# Shaping a nanobody against a BrnT family toxin

The target is a BrnT family toxin from Gammaproteobacteria, possibly one domain of the full protein. The site spans several strands and the helices and loops beside them, mixing hydrophobic side chains, acidic groups and accessible backbone.

Target sequence: MPISYDENKRLANIEKHGIDFIGSQVIFDNPMITQVDGRVYYGEERLQSYGILGNRVVFMVWTDREKPHIISIRPTDKQETAKFIKAIYG

Starting binder, a 117-residue nanobody: QWQLVESGGGLVQAGGSLRLSCTASGFTGSLNTMGWYRQTAGNEREWVAFIINTGRATYADSVKGRFTISRDNAKNTVYLQMNSLKPEDTAVYYCAANPRGSFVSSWGQGTPVTVSS

This is the structural model for those sequences.
């Protein structure tokens, strides 16, 4: 699945969180919990998702364009990870 | 208190089709992610498909290309179109949903699906 992103935000995300947006499209091949942020990003609804990137749970902010447009991705803490696992796998 | 109500399960021969639906009865807010799980006797539930409020869907590898999830946000209803059914698809199918602002999933009581060979 192709994704889009702002290159400056991609570089900032690597610096801040150690996560590259390149390769993050696999998040959309796994279970997700997605909520509407309520804030608008460039005239578009901003989405917040917990999901799986490789072998870890992440929190992603994005907008749903023709391609998913990634704004940020960070690791989850232990409490967030446990809540996600319980919600998805019971 | 609101609840998820599944329907559409039953007995079908291999190669056949079923359409499941699930409605959030008594719910007046917005749902975020909705989805389907299934469970066979003696096993843990496994996820089948999820769909977010924008309509983007994800599928388990075992059902990709055969199952299609969709939703009607105005009715707080999610659907699972199951085609090319196999005996391995035999399970109780559960609907799940998260209300807006919650990570707590609510579950339906399940609808049994039996696929005979």
């Amino acid at each position: 699945m192709p994704i889009s992103y702002d290159e400056n935000k991609r570089l900032a995300n690597i610096e801040k969180h150690g996560i590259d947006f390149i390769g993050s499209q696999v998040i959309f091949d796994n279970p997700m919990i997605t909520q509407v942020d309520g804030r608008v990003y460039y005239g578009e609804e901003r989405l917040q998702s917990y999901g799986i990137l490789g072998n870890r749970v992440v929190f992603m902010v994005w907008t749903d364009r023709e391609k998913p447009h990634i704004i940020s991705i960070r690791p989850t803490d232990k409490q967030e990870t446990a809540k996600f696992i319980k919600a998805i796998y019971g | 208190q609101w609840q998820l109500v599944e329907s559409g399960g039953g007995l079908v021969q291999a190669g056949g089709s079923l359409r499941l639906s699930c409605t959030a009865s008594g719910f007046t807010g917005s749902l975020n992610t909705m989805g389907w799980y299934r469970q066979t006797a003696g096993n843990e539930r496994e996820w089948v498909a999820f769909i977010i409020n924008t309509g983007r869907a994800t599928y388990a590898d075992s059902v990709k290309g055969r199952f299609t999830i969709s939703r009607d946000n105005a009715k707080n209803t999610v659907y699972l179109q199951m085609n090319s059914l196999k005996p391995e698809d035999t399970a109780v199918y559960y609907c799940a949903a998260n209300p807006r602002g919650s990570f707590v999933s609510s579950w339906g009581q399940g609808t049994p699906v039996t696929v005979s060979s």

Every structure and binding effect here is computed, so each is a plausible estimate rather than a measurement. Each step mutates the best design so far and is compared with it. Numbering is sequential along each chain, not by an antibody scheme, and CDR1 to CDR3 are the nanobody's binding loops.

1. Problem: Binder Ile52, in CDR2, rests against target Thr34 and Trp62. Might p.Ile52Ala be expected to bind more poorly? Solution: Yes, poorer binding is expected, and Ile52 stays. The variant has no reliable pose, but alanine is probably too short to cover the same surface.

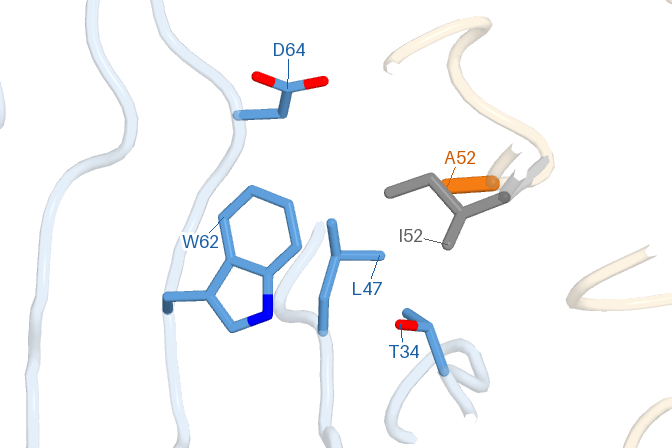
Binder p.Ile52Ala near target Thr34 and Trp62, with the old side chain gray, the new one orange and target residues blue. Throughout, dashed lines are the polar contacts of just the one model drawn; the text follows the consensus of the predictions, so the two can differ.

2. Problem: Binder Phe103, in CDR3, touches target Ile33 and Tyr50. How does p.Phe103Trp compare with the starting design? Solution: It is predicted to bind better, and becomes the best design so far. Tryptophan keeps both contacts and adds target Thr34, Gln35, Gln48 and Phe59. Binder Asn32 loses its packing on target Thr34, but it and the binder's Pro99 backbone gain hydrogen bonds to target Gln35. The larger ring system seems to fill this patch more completely.

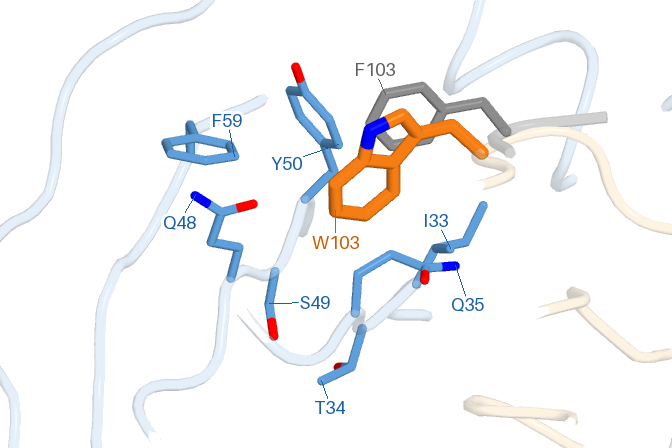
Binder p.Phe103Trp among target Ile33, Gln35, Gln48, Tyr50 and Phe59.

3. Problem: Binder Asn32, in CDR1, touches and hydrogen-bonds to target Gln35. Would p.Asn32His be a better or worse variant to order? Solution: Neither; predicted binding is about the same, so Asn32 stays. Histidine lies along target Thr34, Gln35 and Val36 and bonds to the backbone of Thr34 and Val36, apparently an even trade for the old bond.

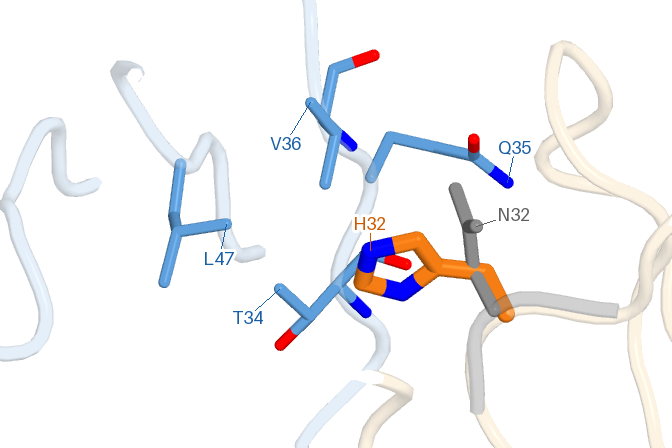
Binder p.Asn32His beside target Thr34, Gln35 and Val36.

4. Problem: Binder Trp103 covers the target patch around Ile33, Tyr50 and Phe59. Is p.Trp103Tyr better, worse or a tie? Solution: Far worse in the prediction, with no dependable pose. Tyrosine is smaller and its hydroxyl may be awkward to bury, so an aromatic ring alone seems insufficient to replace tryptophan.

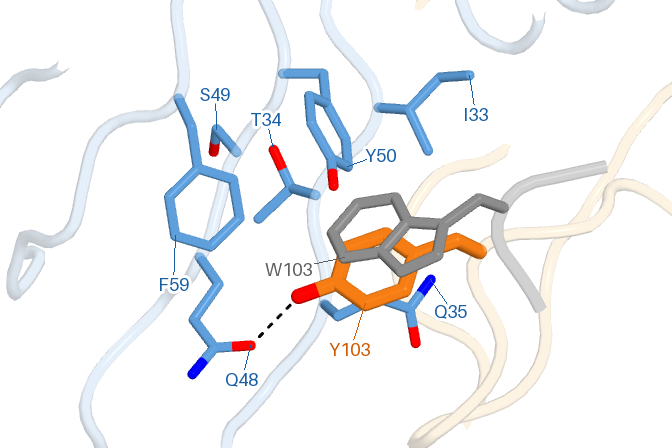
Binder p.Trp103Tyr with target Ile33, Gln48, Tyr50 and Phe59.

5. Problem: Binder Arg56, in CDR2, forms a salt bridge with target Asp64 and bonds to the backbone of target Arg65 and Glu66. In CDR3, Asn98 and Trp103 both touch target Ile33. Is p.Arg56Val + p.Asn98Phe + p.Trp103Lys predicted to weaken binding? Solution: Yes, much poorer binding is expected, and no trustworthy pose emerges. Losing a salt bridge and putting charge on a largely hydrophobic patch could both hurt, though the three effects cannot be separated.

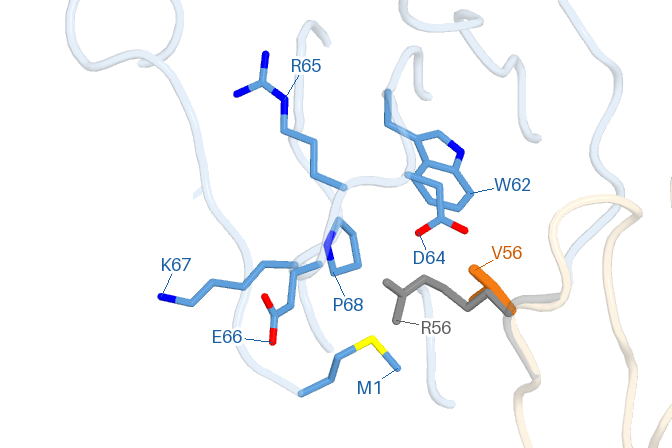
Binder p.Arg56Val near target Trp62, Asp64 and Pro68, with the variant laid onto the earlier design's pose.

6. Problem: Binder Asn53, in CDR2, grazes target Val36 and Glu45. In CDR3, the Gly101 backbone bonds to target Gln35, and Trp103 fills its patch. How does p.Asn53Ser + p.Gly101Lys + p.Trp103Phe compare? Solution: It is expected to underperform the best design so far. Ser53 only brushes target Val36 and Lys101 keeps the backbone bond, while Phe103 gives up target Thr34, Gln48 and Phe59. That smaller footprint is a plausible cause, although the other mutations may contribute.

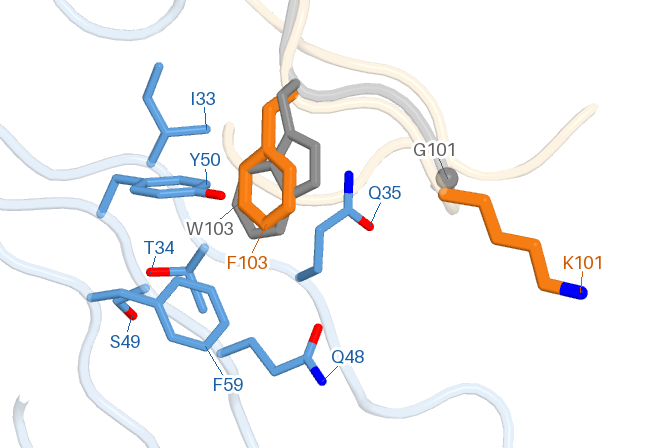
Binder p.Trp103Phe + p.Gly101Lys with target Ile33, Gln35 and Tyr50.

7. Problem: Binder Asn98 and Trp103 lean on target Ile33, and the binder's Pro99 backbone bonds to target Gln35. Is p.Asn98Tyr + p.Pro99Tyr + p.Trp103Phe a better or worse candidate to order? Solution: Worse; predicted binding drops sharply and the binder's placement is uncertain. Two bulky additions, the loss of a rigid proline and a smaller ring at 103 may together reshape CDR3.

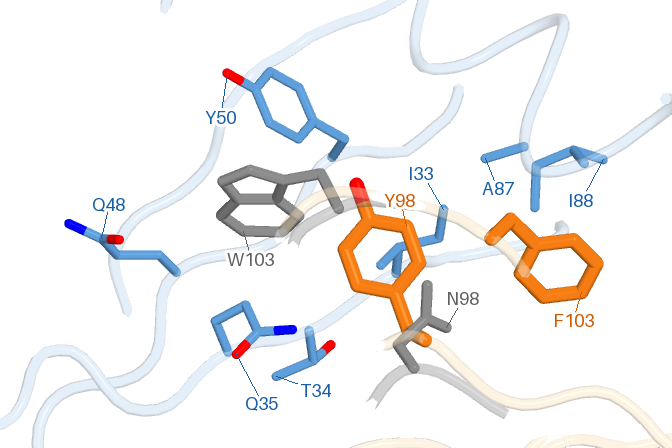
Binder p.Trp103Phe + p.Asn98Tyr near target Ile33, Tyr50 and Ile88, superimposed on the earlier design's pose.

8. Problem: Binder Gly101 meets target Gln35 through a backbone hydrogen bond. Does p.Gly101Gln rate as better, worse or tied? Solution: Worse, as modelled. Gln101 hardly reaches Gln35, and binder Arg56 loses its bond to the target's Glu66 backbone, although binder Arg100 gains contact with target Val36. Glycine's flexibility may help the loop present its backbone.

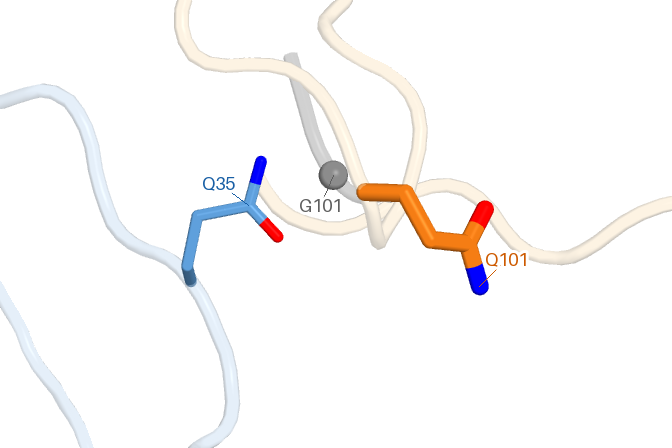
Binder p.Gly101Gln beside target Gln35.

9. Problem: Binder Ile52 touches target Thr34 and Trp62, while binder Asn98 and Trp103 share target Ile33. Should we expect poorer binding from p.Ile52Val + p.Asn98Val + p.Trp103Met? Solution: Yes, far poorer binding is predicted, without a settled pose. Two packing side chains shrink and a polar one disappears, and any of these changes could be responsible.

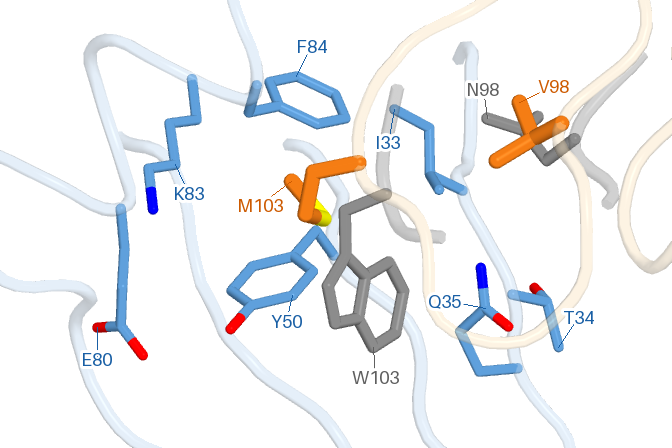
Binder p.Trp103Met + p.Asn98Val with target Ile33, Tyr50 and Phe84.

10. Problem: Binder Thr33, in CDR1, bonds to the target's Thr34 backbone, while binder Arg56 pairs with target Asp64 and binder Gly101 bonds to target Gln35. How does p.Thr33His + p.Arg56Gln + p.Gly101Leu fare? Solution: It is predicted to fall far short of the best design so far, and its contacts cannot be read reliably. Disturbing polar contacts in all three loops at once may leave too little to orient the binder.

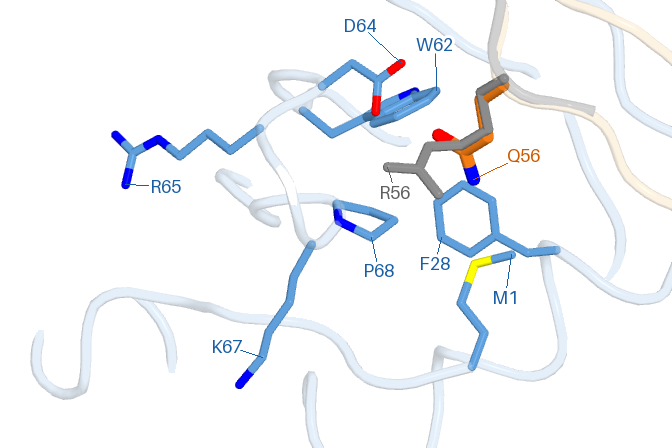
Binder p.Arg56Gln near target Trp62, Asp64 and Arg65, overlaid on the earlier design's pose.

11. Problem: Binder Trp103 spans target residues including Ile33, Gln48 and Tyr50. If we order p.Trp103Thr, is it expected to bind better or worse? Solution: Much worse, by the prediction, which finds no convincing pose. A small, polar threonine presumably leaves most of this surface uncovered.

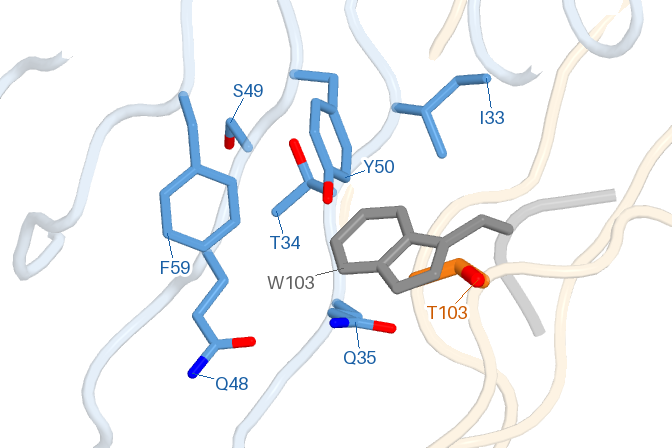
Binder p.Trp103Thr among target Ile33, Gln48, Tyr50 and Phe59.

12. Problem: Binder Thr58, in CDR2, sits against target Phe28. Is p.Thr58Phe a win, a loss or a tie? Solution: A predicted tie, so Thr58 stays. Phenylalanine touches target Met1 as well as Phe28, but binder Asp61 comes close to the like-charged target Asp29, and binder Arg56 loses contact with target Trp62. Gains and costs may cancel.

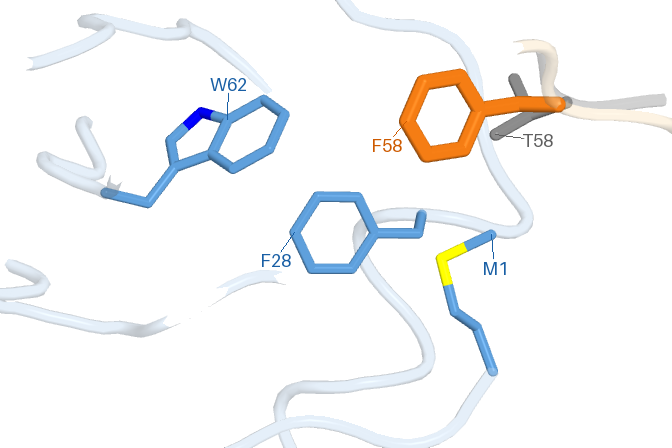
Binder p.Thr58Phe with target Met1, Phe28 and Trp62.

13. Problem: The backbone of binder Gly101 bonds to target Gln35. Is p.Gly101Leu alone predicted to bind more poorly? Solution: Yes, weaker binding is expected. There is no firm pose to inspect, but the result agrees with glutamine in suggesting that this part of the loop disfavors bulk.

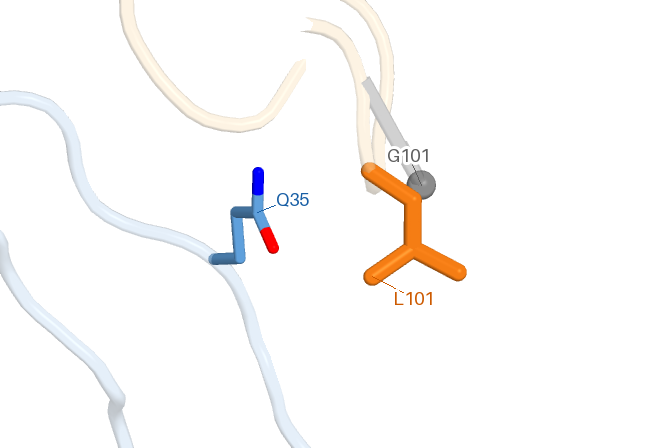
Binder p.Gly101Leu beside target Gln35.

14. Problem: Binder Asn32 bonds to target Gln35, and binder Asn53 skims target Val36 and Glu45. In CDR3, Ser105 touches target Ala87 and bonds to its backbone. How does p.Asn32Asp + p.Asn53Arg + p.Ser105Leu compare? Solution: It is predicted to bind far better, and all three mutations carry forward. Asp32 bonds to the target's Val36 backbone, Arg53 has no consistent partner, and Leu105 nestles against target Ile33 and Ile88. Binder Asn98 gains a bond to the target's Thr34 backbone, while binder Pro99 loses its bond to target Gln35. Leucine between two isoleucines is chemically appealing, but this step cannot assign the credit.

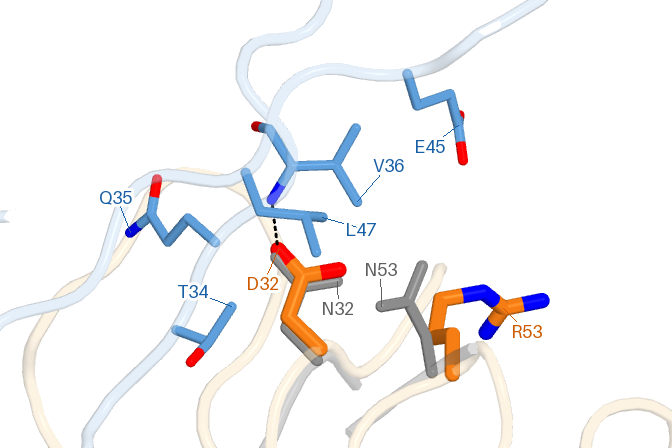
Binder p.Asn32Asp + p.Asn53Arg near target Gln35, Val36 and Glu45.

15. Problem: Binder Asp32 now touches target Gln35 and bonds to the target's Val36 backbone. Is the reversal p.Asp32Asn a better or worse one to order? Solution: Neither; modelled binding is similar, and Asp32 stays. Binder Asn32 and Pro99 regain their bonds to target Gln35, and binder Arg53 forms a salt bridge with target Glu45. The previous gain therefore probably comes from Arg53, Leu105 or both.

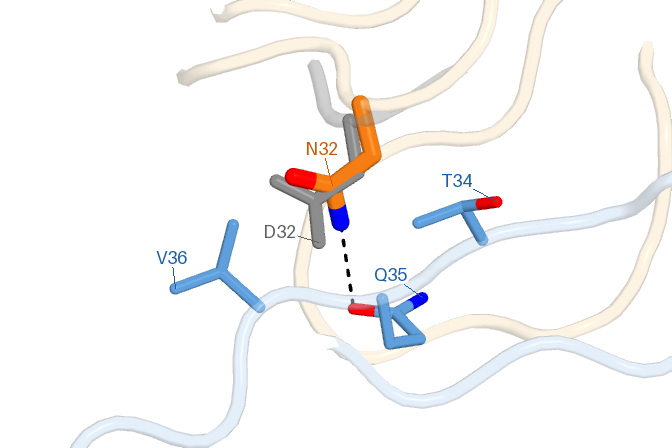
Binder p.Asp32Asn with target Thr34, Gln35 and Val36.

16. Problem: Binder Thr58 contacts only target Phe28. Which label fits p.Thr58Arg: better, worse or tie? Solution: Better in the prediction, and it becomes the best design so far. Arginine lies against target Met1 and Phe28, bonds to the Phe28 backbone and forms a salt bridge with target Asp29, though binder Phe50 loses contact with target Pro31. Phenylalanine reaches the same two packing partners and only ties, so arginine's charge and hydrogen bonding likely make the difference.

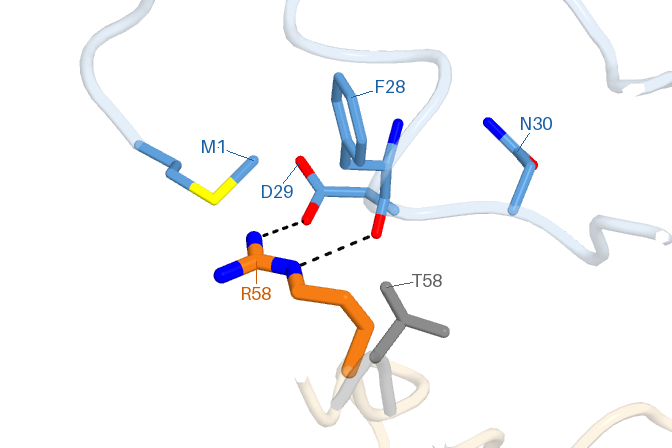
Binder p.Thr58Arg beside target Met1, Phe28 and Asp29.

17. Problem: Binder Asn98 touches target Ile33 and bonds to the target's Thr34 backbone. Is p.Asn98Glu predicted to reduce binding? Solution: Yes, a large drop is expected. Glutamate still touches Ile33 but bonds to target Gln35 instead. The backbones of binder Gly101 and Ser102 lose their bonds to Gln35, and binder Asp32 loses its bond to target Val36. The longer, charged side chain appears to gain one bond at the cost of a network.

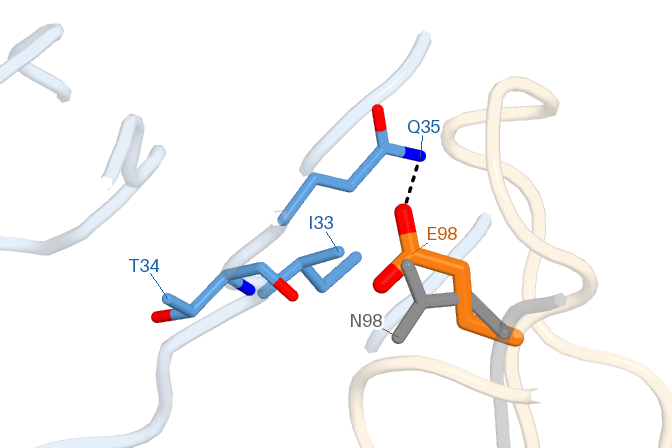
Binder p.Asn98Glu with target Ile33, Thr34 and Gln35.

18. Problem: Binder Ser102, in CDR3, bonds through its backbone to target Gln35. How does p.Ser102Thr measure up? Solution: It is expected to match the best design so far, and Ser102 stays. Threonine keeps the same bond, and its extra methyl group seems to add nothing.

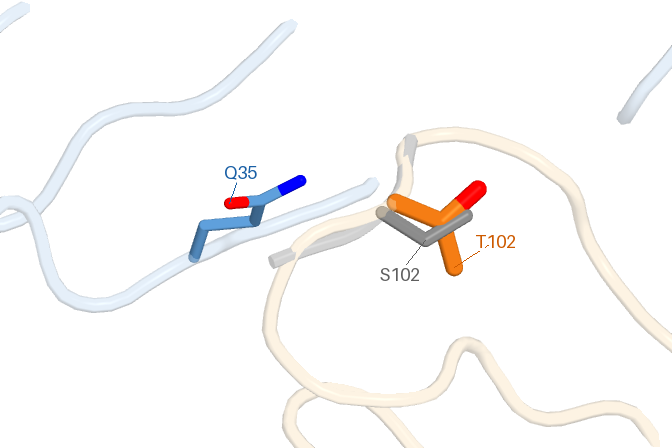
Binder p.Ser102Thr beside target Gln35.

19. Problem: Binder Asp32 and Asn98 bond to the target backbone at Val36 and Thr34, respectively, and binder Trp103 covers the neighboring patch. Would p.Asp32Ser + p.Asn98Thr + p.Trp103Tyr be better or worse to order? Solution: Worse; computed binding falls steeply and the pose is unresolved. Tyrosine at 103 is a likely contributor, given its effect alone in step 4, and the two shorter polar side chains may also miss their bonds.

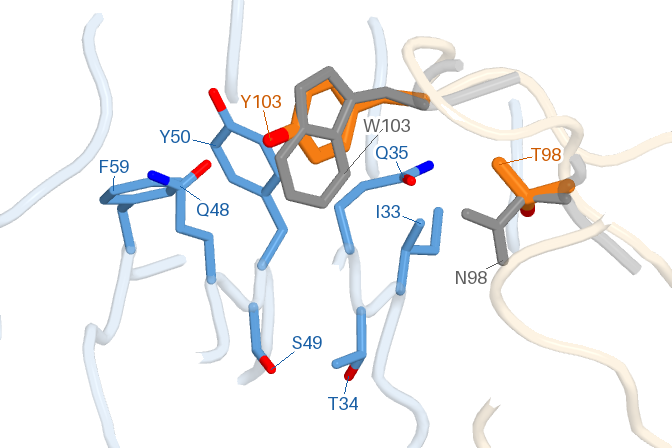
Binder p.Trp103Tyr + p.Asn98Thr among target Ile33, Thr34, Gln35 and Tyr50.

The best design overall comes from step 16 and carries p.Asn32Asp + p.Asn53Arg + p.Thr58Arg + p.Phe103Trp + p.Ser105Leu. It is predicted to bind far better than the start, with a confidently modelled interface.

Final sequence: QWQLVESGGGLVQAGGSLRLSCTASGFTGSLDTMGWYRQTAGNEREWVAFIIRTGRARYADSVKGRFTISRDNAKNTVYLQMNSLKPEDTAVYYCAANPRGSWVLSWGQGTPVTVSS

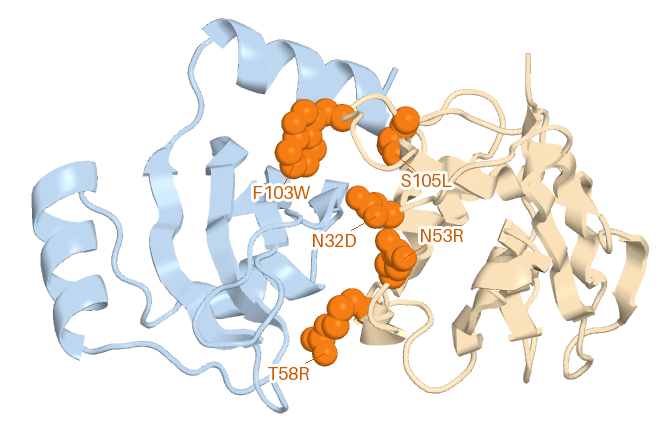
The whole final complex, with the target pale blue, the binder pale orange and side chains that differ from the start as orange spheres.

The predictions favor a binder that grips the target from Ile33 to Val36 with both packing and hydrogen bonds. Tryptophan at binder position 103 supplies the broadest packing, while binder Thr33, Asn98 and the backbone of Gly101 and Ser102 supply bonds. Leu105, which ends up against target Ile33 and Ala87, is favored together with Arg53, though their separate contributions are unknown. Binder position 32 accepts Asn, Asp or His, and 102 accepts Ser or Thr.

In CDR2, the predictions favor a substantial hydrophobic side chain at 52, against target Thr34 and Trp62, and arginine at 58, facing target Asp29. Binder Arg56 makes a similar pair with target Asp64, although it is only changed alongside other mutations. The things to avoid are smaller residues at 52 or 103, bulky replacements for Gly101, and glutamate at 98.